Nanobody variants against an HTH tetR-type domain-containing protein

The nanobody described here covers a mostly helical surface on its target, an HTH tetR-type domain-containing protein. Two stretches of the target chain form this patch, presenting alanines, leucines and proline alongside serines and glutamates.

Target sequence: MTPEPIERPAEAEATRRVGRPRRDQHELLAAAAAVFVEHGVDAPVRVIAARAGVGMGTIYRHFPTRAELVVAVYRHQVEACAEAGPRLLAESATAEAALRAWVALFVEFLVTKHGLAGALRGDNAGSDALHGYFVDRLVPVCGSLLDAARAERGPSSAGQPVVNGYSLLKGIGNLCIGAAGDSDYDADQLVQALVSGALAGISST

Starting nanobody: QLQLVESGGGLVQAGGSMRLSCAASRNIDDYVMGWHRQAPGKQRELVAKIFDELEVYADSVKGRFTISRDNTKNTVYLQMNSLKVEDTAVYYCAAVPLSNLRWYWGQGTQVTVSS

Predicted starting complex, target first:
């Protein structure tokens, strides 16, 4: 008989059943994501537990393996990035500013995504499924923000808007490859130029 | 489909005031509502927008223009004070549902500020 984790007293379980949004998992995953950014994807579960204010047993009960924790953090970060799109549109002075702010969040997510994907090496089917989830969730947000920025500018589009949300995201991702360790390569400037080009199109004068 | 109808535009002297109204055909609680303008030969630009308690203004109109809404009438207003000749434009009501970020536009109303 395996002993029960100590983090689940009857009162906590009863509260969760009675009036429960299950918000502790969202806070736990946010804490895990922050720890992975600060300490790397190999960070001990103990550090995550401390950050989240829970016992390690709580984490293991939800995520019995590191791989399951990494997958859950990956999905949580994708959802956070996706949910940021609408909020940035409401908050920003223009839809273009919202798009650019969202792209900045996406670039920050790419650093975490690379580490998280690397932690799942040796599970090609799982890694392919996470990439599929990433594409399915973020491409529509990018496309909607791009379309919103174009629509806000109005019909003075002398350029040709040939860049869709998938191509923009993939282009941004590719521009960020190799930026670490190359001081002569300014990926941030190129990302901003790509966004500007996607919005303006190319005109011959 | 959401329909937006602007009213209140017209001719006004510089330094004067004008109020634009935008009536929406349905509930606007979950929409970012706003006003954009387009002067001849220029791109359309945000003037002001409102969602919940959040108001955002273009720098060129801060302190002179005020956006407001009456959700019981599904109506958004733009109070324009201290008008300048450069405020001359077609003013469009705009709405964006946060669920899909798709723009809805009114027909526009002309505001002409004479010196």
């Amino acid at each position: 008989m395996t002993p029960e984790p100590i983090e689940r007293p009857a009162e906590a379980e009863a509260t969760r059943r009675v009036g429960r949004p299950r918000r502790d998992q969202h806070e736990l995953l946010a804490a895990a994501a922050a720890v992975f950014v600060e300490h790397g994807v190999d960070a001990p579960v103990r550090v995550i537990a401390a950050r989240a204010g829970v016992g390690m047993g709580t984490i293991y009960r939800h995520f019995p393996t590191r791989a399951e924790l990494v997958v859950a953090v990956y999905r949580h970060q994708v959802e956070a990035c996706a949910e940021a799109g609408p909020r940035l549109l409401a908050e920003s002075a223009t839809a273009e500013a919202a798009l650019r702010a969202w792209v900045a969040l996406f670039v920050e997510f790419l650093v975490t995504k690379h580490g998280l994907a690397g932690a799942l090496r040796g599970d090609n089917a799982g890694s392919d499924a996470l990439h599929g989830y990433f594409v399915d969730r973020l491409v529509p947000v990018c496309g909607s923000l791009l379309d919103a920025a174009r629509a806000e500018r109005g019909p003075s589009s002398a350029g040709q808007p040939v860049v869709n949300g998938y191509s923009l995201l993939k282009g941004i991702g590719n521009l960020c490859i190799g930026a670490a360790g190359d001081s002569d390569y300014d990926a941030d400037q190129l990302v901003q130029a790509l966004v500007s080009g996607a919005l303006a199109g190319i005109s011959s004068t | 489909q959401l329909q937006l109808v602007e009213s209140g535009g017209g001719l006004v002297q510089a330094g004067g005031s004008m109020r634009l109204s935008c009536a929406a055909s349905r509930n606007i609680d979950d929409y970012v509502m706003g006003w954009h303008r387009q002067a001849p030969g220029k791109q359309r630009e945000l003037v002001a927008k409102i969602f919940d308690e959040l108001e955002v203004y273009a720098d060129s109109v801060k302190g002179r223009f005020t956006i407001s809404r009456d959700n019981t009438k599904n109506t958004v207003y733009l109070q324009m004070n201290s008008l300048k000749v450069e405020d001359t434009a077609v003013y469009y009501c705009a709405a964006v549902p946060l669920s899909n970020l798709r723009w809805y536009w009114g027909q526009g109303t002309q505001v002409t500020v004479s010196s």

All structures and binding outcomes here are computational estimates, and none has been measured. Residues are numbered sequentially along each chain, without an antibody numbering scheme.

At the start, the binder's Val32 in CDR1, Leu46 in the framework, and Lys49, Leu54 and Val56 in CDR2 meet the target from Leu89 to Ala93. In CDR3, Val96, Leu98, Leu101 and Trp103 together cover target Pro86, Leu89 and the helix from Ser144 to Glu152, while framework His36 hydrogen-bonds to that glutamate. Each mutant is made from, and compared with, the best design so far, called the parent sequence.

Q: What happens on changing the binder's lysine 49 to asparagine, leucine 101 to tryptophan and tryptophan 103 to histidine?

A: Predicted binding is greatly reduced. In the parent, Lys49 hydrogen-bonds to the target backbone at Leu89 and Ser92, Leu101 lies against target Pro86, Leu89, Ser144 and Leu145, and Trp103 bonds to the backbone of target Ala148. The mutant cannot be placed reliably, and no single substitution can be blamed.

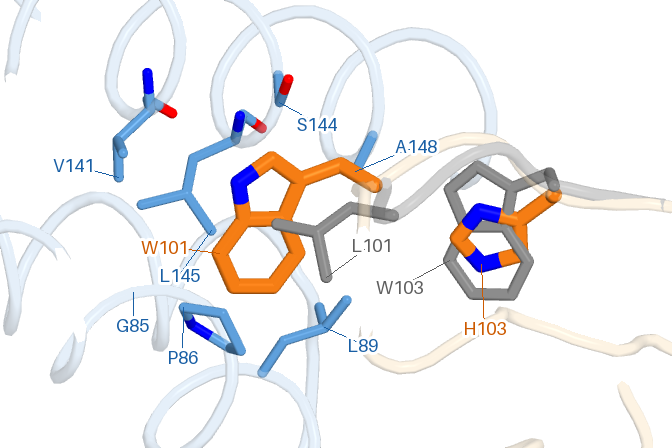
Leucine 101 to tryptophan and tryptophan 103 to histidine are laid onto the parent's pose near target Pro86, Leu145 and Ala148, with old side chains gray, new ones orange and target residues blue. Each close-up shows one of several predicted models, with close polar atoms joined by dashes; only those that persist from model to model count as bonds in the text.

Q: How does lysine 49 to methionine fare alongside leucine 54 to tryptophan?

A: This mutant is a far poorer predicted binder, with no dependable pose. Methionine cannot make lysine's hydrogen bonds to the target backbone, and tryptophan may be too bulky where leucine meets target Ala90 and Glu91. Either could be responsible.

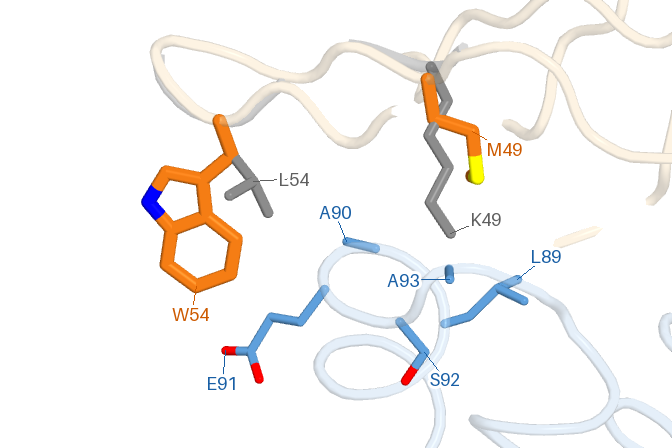
Leucine 54 to tryptophan and lysine 49 to methionine are overlaid on the parent's pose beside target Leu89 to Ala93.

Q: What about valine 32 to isoleucine with valine 56 to isoleucine?

A: The modelled interface improves, and this mutant becomes the parent sequence. Ile32 keeps valine's contact with target Ala90 and adds Leu89, while position 56 shifts from target Glu91 to Ala93. The binder's Phe51 also comes to rest on Ala90. Slightly larger branched side chains probably fit this nonpolar surface more closely, though their contributions cannot be separated.

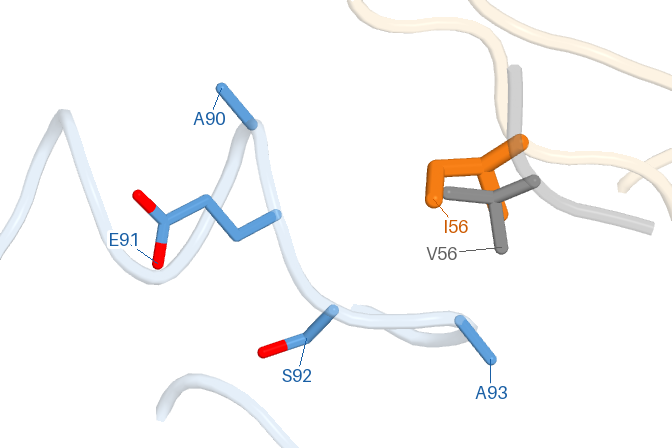
Valine 56 to isoleucine is shown beside target Ala90 to Ala93.

Q: What does isoleucine 56 to methionine do alone?

A: It makes the nanobody much less likely to bind, by the model. Ile56 sits against target Ala93, whereas the mutant has no trustworthy placement. Both residues are hydrophobic, so isoleucine's compact, branched shape seems to matter.

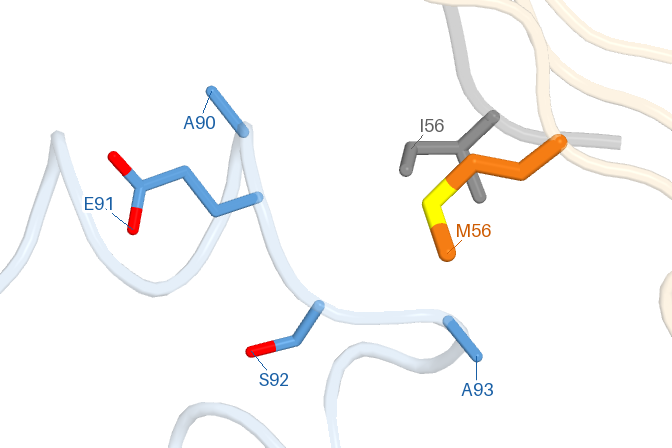
Isoleucine 56 to methionine appears with target Glu91, Ser92 and Ala93.

Q: And phenylalanine 51 to alanine?

A: The mutant is inferior by the score. The phenylalanine ring lies against target Ala90, which alanine only grazes. Losing that nonpolar cover is the likely cost.

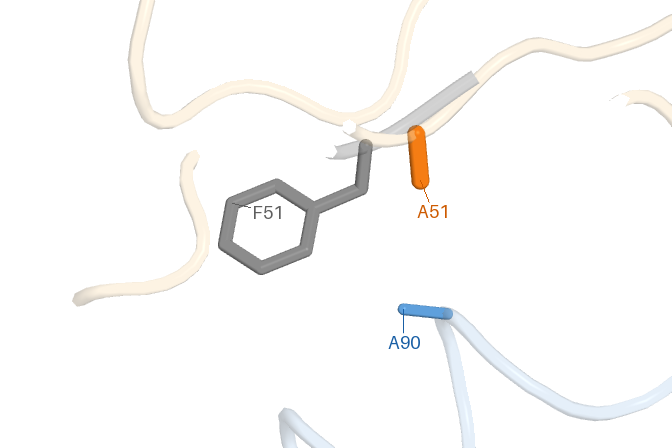
Phenylalanine 51 to alanine is drawn next to target Ala90.

Q: What follows from asparagine 100 to glutamine, leucine 101 to lysine and tryptophan 103 to methionine?

A: The modelled interface deteriorates sharply, leaving the pose uncertain. In the parent, the backbone of Asn100 hydrogen-bonds to target Ser144, Leu101 touches target Pro86, Ser144 and Leu145, and Trp103 bonds to target Ala148. Lysine would bring a charge into a largely nonpolar site, and methionine lacks tryptophan's hydrogen-bond donor, so both are plausible causes.

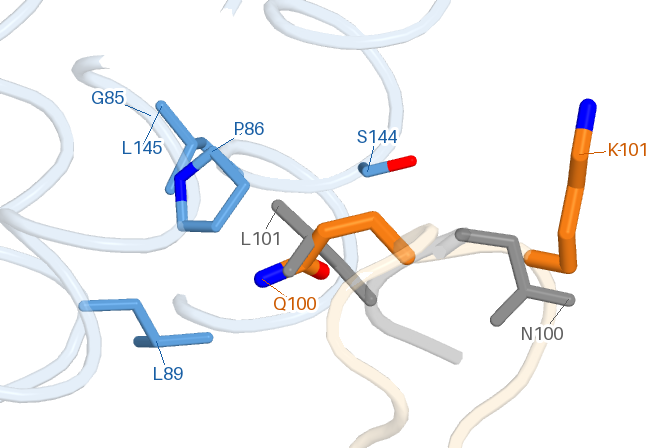
Leucine 101 to lysine and asparagine 100 to glutamine are set on the parent's pose near target Pro86, Ser144 and Leu145.

Q: How do lysine 49 to serine, asparagine 100 to glutamine and leucine 101 to tyrosine perform together?

A: They give a much poorer predicted binder, whose contacts cannot be assigned. Serine is probably too short to reach the target backbone at Leu89 and Ser92 as lysine does, and tyrosine would add a hydroxyl near target Pro86 and Leu145. The glutamine's share is unknown.

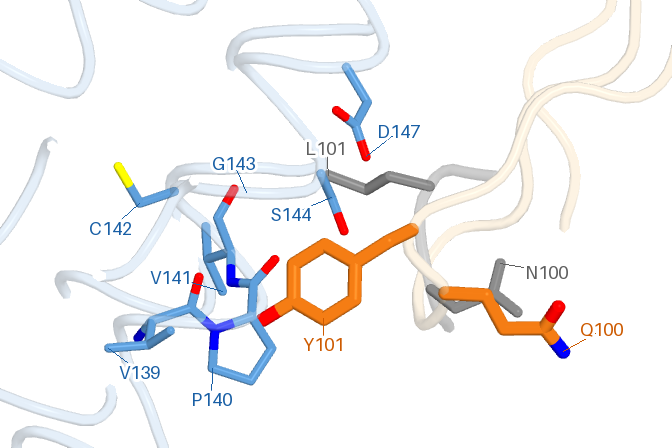
Leucine 101 to tyrosine and asparagine 100 to glutamine are superimposed on the parent's pose by target Val141, Ser144 and Asp147.

Q: What is the effect of isoleucine 56 to lysine?

A: Predicted binding is heavily reduced, and no convincing complex emerges. Target Glu91 is nearby, but any attraction to it apparently cannot replace isoleucine's fit against target Ala93. As with methionine, a long, flexible side chain seems ill suited here.

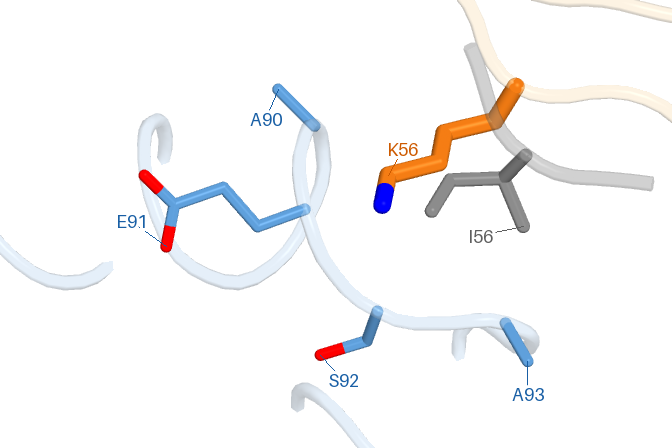
Isoleucine 56 to lysine is shown with target Glu91 and Ala93.

Q: What about leucine 54 to arginine?

A: By the score, this mutant is far inferior. Leu54 rests against target Glu91, so a salt bridge might seem possible, yet the model finds no secure arrangement. Arginine may be too large or too polar for this spot.

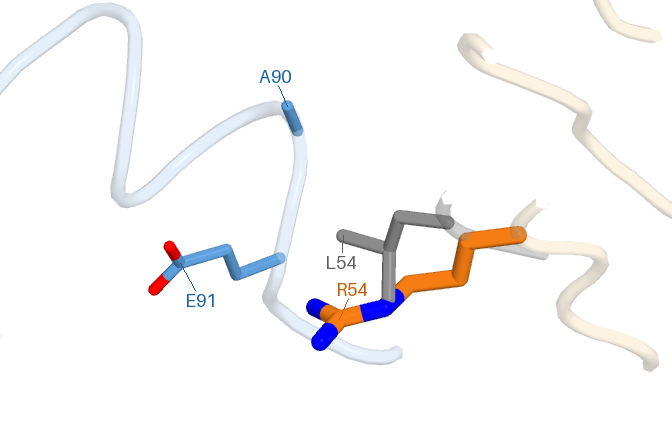
Leucine 54 to arginine appears beside target Ala90 and Glu91.

Q: What comes of phenylalanine 51 to asparagine, leucine 54 to proline and isoleucine 56 to methionine?

A: Binding becomes far less likely, by the model. The parent residues meet target Ala90, Glu91 and Ala93 respectively, while the mutant's position is unresolved. Met56 is very damaging alone and could suffice, though losing the ring and constraining the backbone with proline may also hurt.

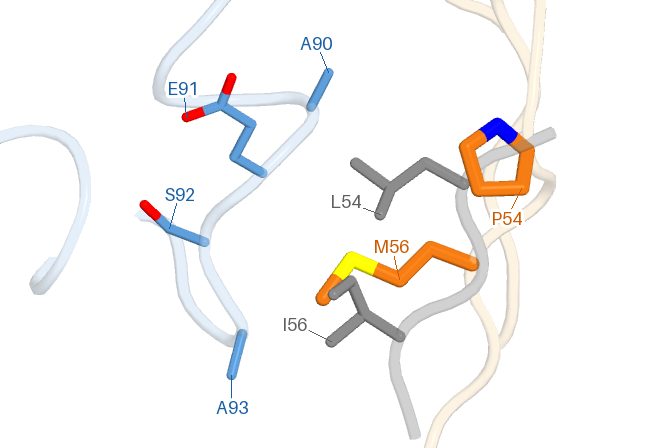
Isoleucine 56 to methionine and leucine 54 to proline are drawn along target Ala90 to Ala93.

Q: How does phenylalanine 51 to arginine fare with isoleucine 56 to leucine?

A: The modelled interface deteriorates severely, with no reliable pose to inspect. Arginine puts a charge where the ring covers target Ala90, and leucine moves the branch point of the side chain facing target Ala93. This pair does not show whether leucine alone would be tolerated.

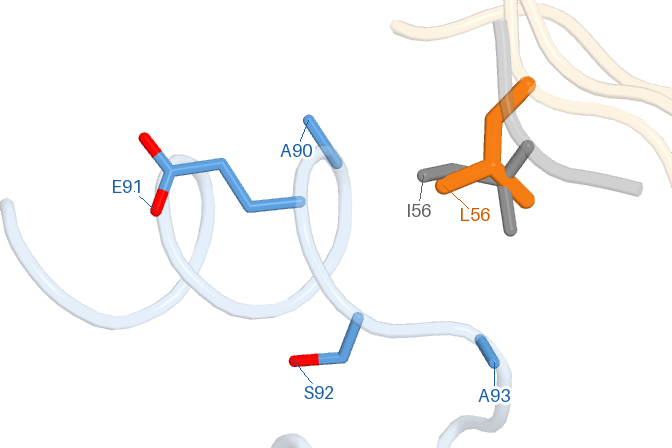
Isoleucine 56 to leucine is pictured near target Ser92 and Ala93.

Q: What happens with isoleucine 56 to valine, valine 96 to serine and leucine 98 to lysine?

A: Predicted binding is strongly reduced, and the mutant's placement is unclear. In the parent, Ile56 meets target Ala93, Val96 brushes target Leu89 and Leu98 leans on target Pro86. The starting design accommodates Val56, so suspicion falls more on the two polar substitutions facing nonpolar residues.

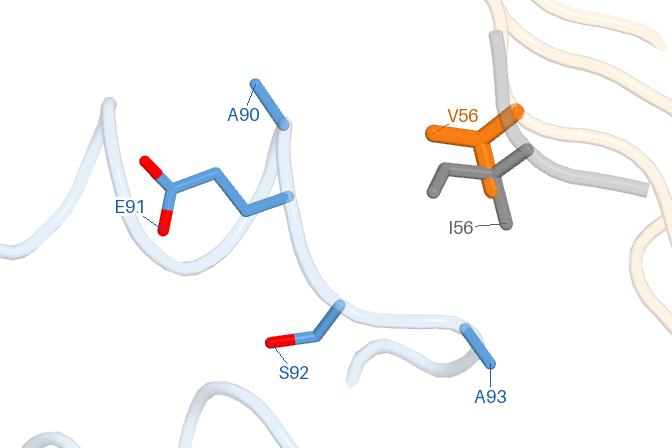
Isoleucine 56 to valine is displayed against target Ala90 to Ala93.

Q: What do leucine 54 to valine, leucine 101 to phenylalanine and tryptophan 103 to tyrosine do together?

A: They yield a better predicted binder, and all three pass into the parent sequence. Phe101 retains contact with target Pro86, Ser144 and Leu145 and adds Gly85 and Leu89. Tyr103 gives up the backbone hydrogen bond to target Ala148 but still lies on Ala148 and Ala151, and now touches and hydrogen-bonds to Glu152. Val54 only skims target Ala90 and Glu91. The contacts suggest that the gain lies in CDR3, but no substitution is isolated.

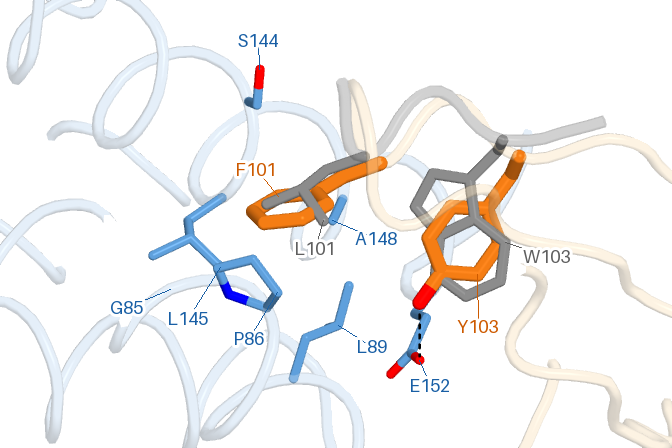
Leucine 101 to phenylalanine and tryptophan 103 to tyrosine are shown among target Pro86, Leu89, Leu145, Ala148 and Glu152.

Q: And phenylalanine 101 to methionine?

A: This mutant is superior by the score and takes over as the parent sequence. Met101 keeps all of the ring's target partners and also reaches Val141, while the binder's framework Trp105 gains contact with target Ala151. A flexible hydrophobic chain probably follows the space between the helices more closely than a rigid ring.

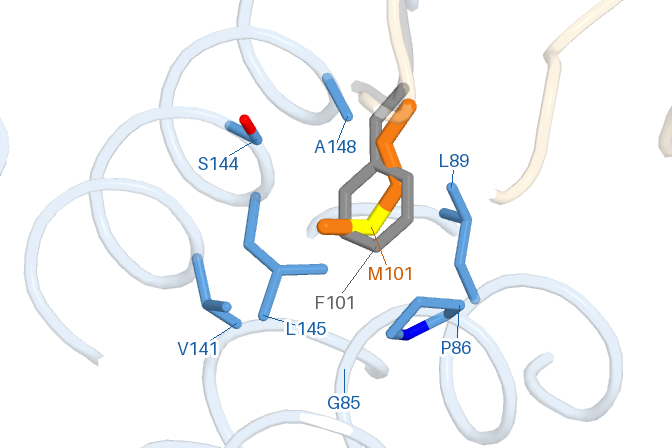
Phenylalanine 101 to methionine appears amid target Gly85, Pro86, Leu89, Val141 and Leu145.

Q: What results from lysine 49 to isoleucine, valine 96 to tyrosine and tyrosine 103 to asparagine?

A: The result is a far poorer predicted binder that cannot be positioned with confidence. Isoleucine cannot supply lysine's bonds to target Leu89 and Ser92, tyrosine may crowd the place where Val96 just reaches Leu89, and asparagine may fall short of target Glu152. Any of these could contribute.

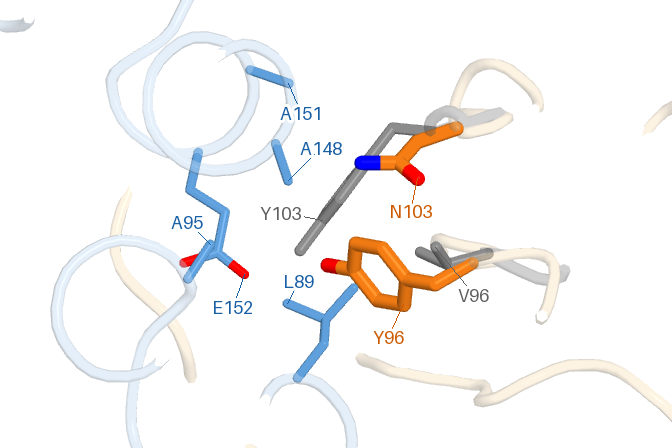
Tyrosine 103 to asparagine and valine 96 to tyrosine are mapped onto the parent's pose near target Leu89, Ala148 and Glu152.

Q: What does tyrosine 103 to aspartate do by itself?

A: The modelled interface deteriorates drastically, and no credible pose remains. Aspartate lacks both the ring that covers target Ala148 and Ala151 and the hydroxyl that bonds to Glu152. Its negative charge probably repels that glutamate as well.

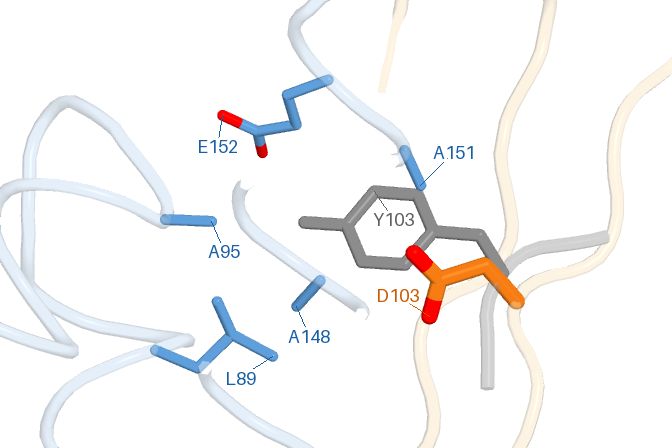
Tyrosine 103 to aspartate is laid over the parent's pose beside target Ala148, Ala151 and Glu152.

Q: How about lysine 49 to isoleucine, isoleucine 56 to valine and methionine 101 to leucine?

A: The model rates this mutant much less likely to bind and leaves its contacts undetermined. In the parent, Ile56 touches target Glu91 and Ala93, and Met101 spans both helices. Val56 and Leu101 both occur in the starting design, so losing the hydrogen bonds from Lys49 to the target backbone is the leading suspect, although the two reversions may add to the loss.

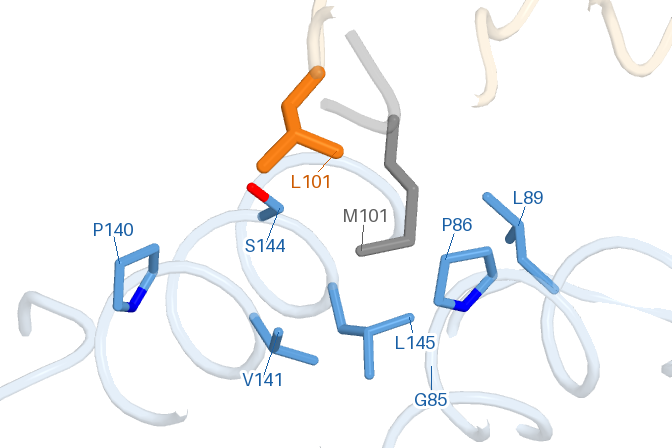
Methionine 101 to leucine is overlaid on the parent's pose among target Pro86, Leu89, Val141 and Leu145.

Q: What is the effect of leucine 98 to tryptophan?

A: Predicted binding is essentially unchanged, and the parent sequence keeps leucine. Tryptophan preserves the contact with target Pro86 and extends to Arg87. The contacts do not explain why the added reach brings no benefit.

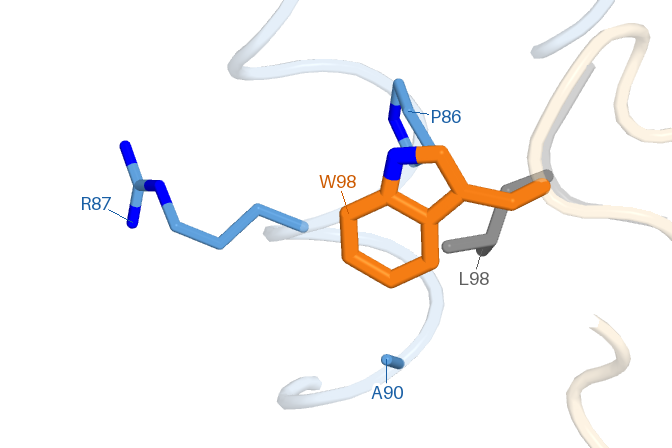
Leucine 98 to tryptophan is drawn with target Pro86, Arg87 and Ala90.

The best design overall is the mutant that introduces Met101, and it is far superior to the start by the score. Relative to the start, it carries valine 32 to isoleucine, leucine 54 to valine, valine 56 to isoleucine, leucine 101 to methionine and tryptophan 103 to tyrosine. Its interface is predicted with confidence.

Final nanobody: QLQLVESGGGLVQAGGSMRLSCAASRNIDDYIMGWHRQAPGKQRELVAKIFDEVEIYADSVKGRFTISRDNTKNTVYLQMNSLKVEDTAVYYCAAVPLSNMRYYWGQGTQVTVSS

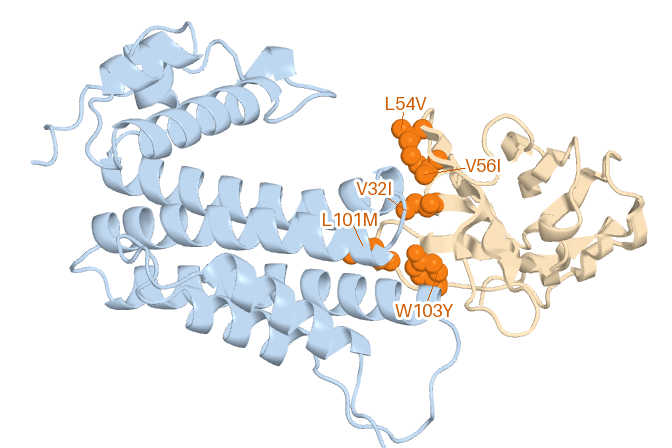
The whole final complex is shown with the target pale blue, the binder pale orange and the side chains that differ from the start as orange spheres.

Against this target, the predictions favor closely fitted hydrophobic side chains supported by well-placed hydrogen bonds. In the binder's CDR3, they favor methionine at 101, reaching between target Pro86, Leu89, Val141 and Leu145, and an aromatic hydrogen-bond donor at 103, where tyrosine covers target Ala148 and Ala151 and bonds to Glu152. The backbone of binder Asn100 bonds to target Ser144, and binder Trp105 adds cover on target Ala151. Position 98 accepts either leucine or tryptophan.

Along target Leu89 to Ala93, the predictions favor a binder with isoleucine at 32 and 56, phenylalanine at 51 and a modest aliphatic residue such as valine or leucine at 54. They also support keeping Lys49 for its bonds to the target backbone, although it is never substituted alone. They argue against long, flexible side chains at 56, arginine at 54, alanine at 51 and a negative charge at 103. Less certainly, since the evidence comes from combined substitutions, they also disfavor charged residues at 51, 98 and 101.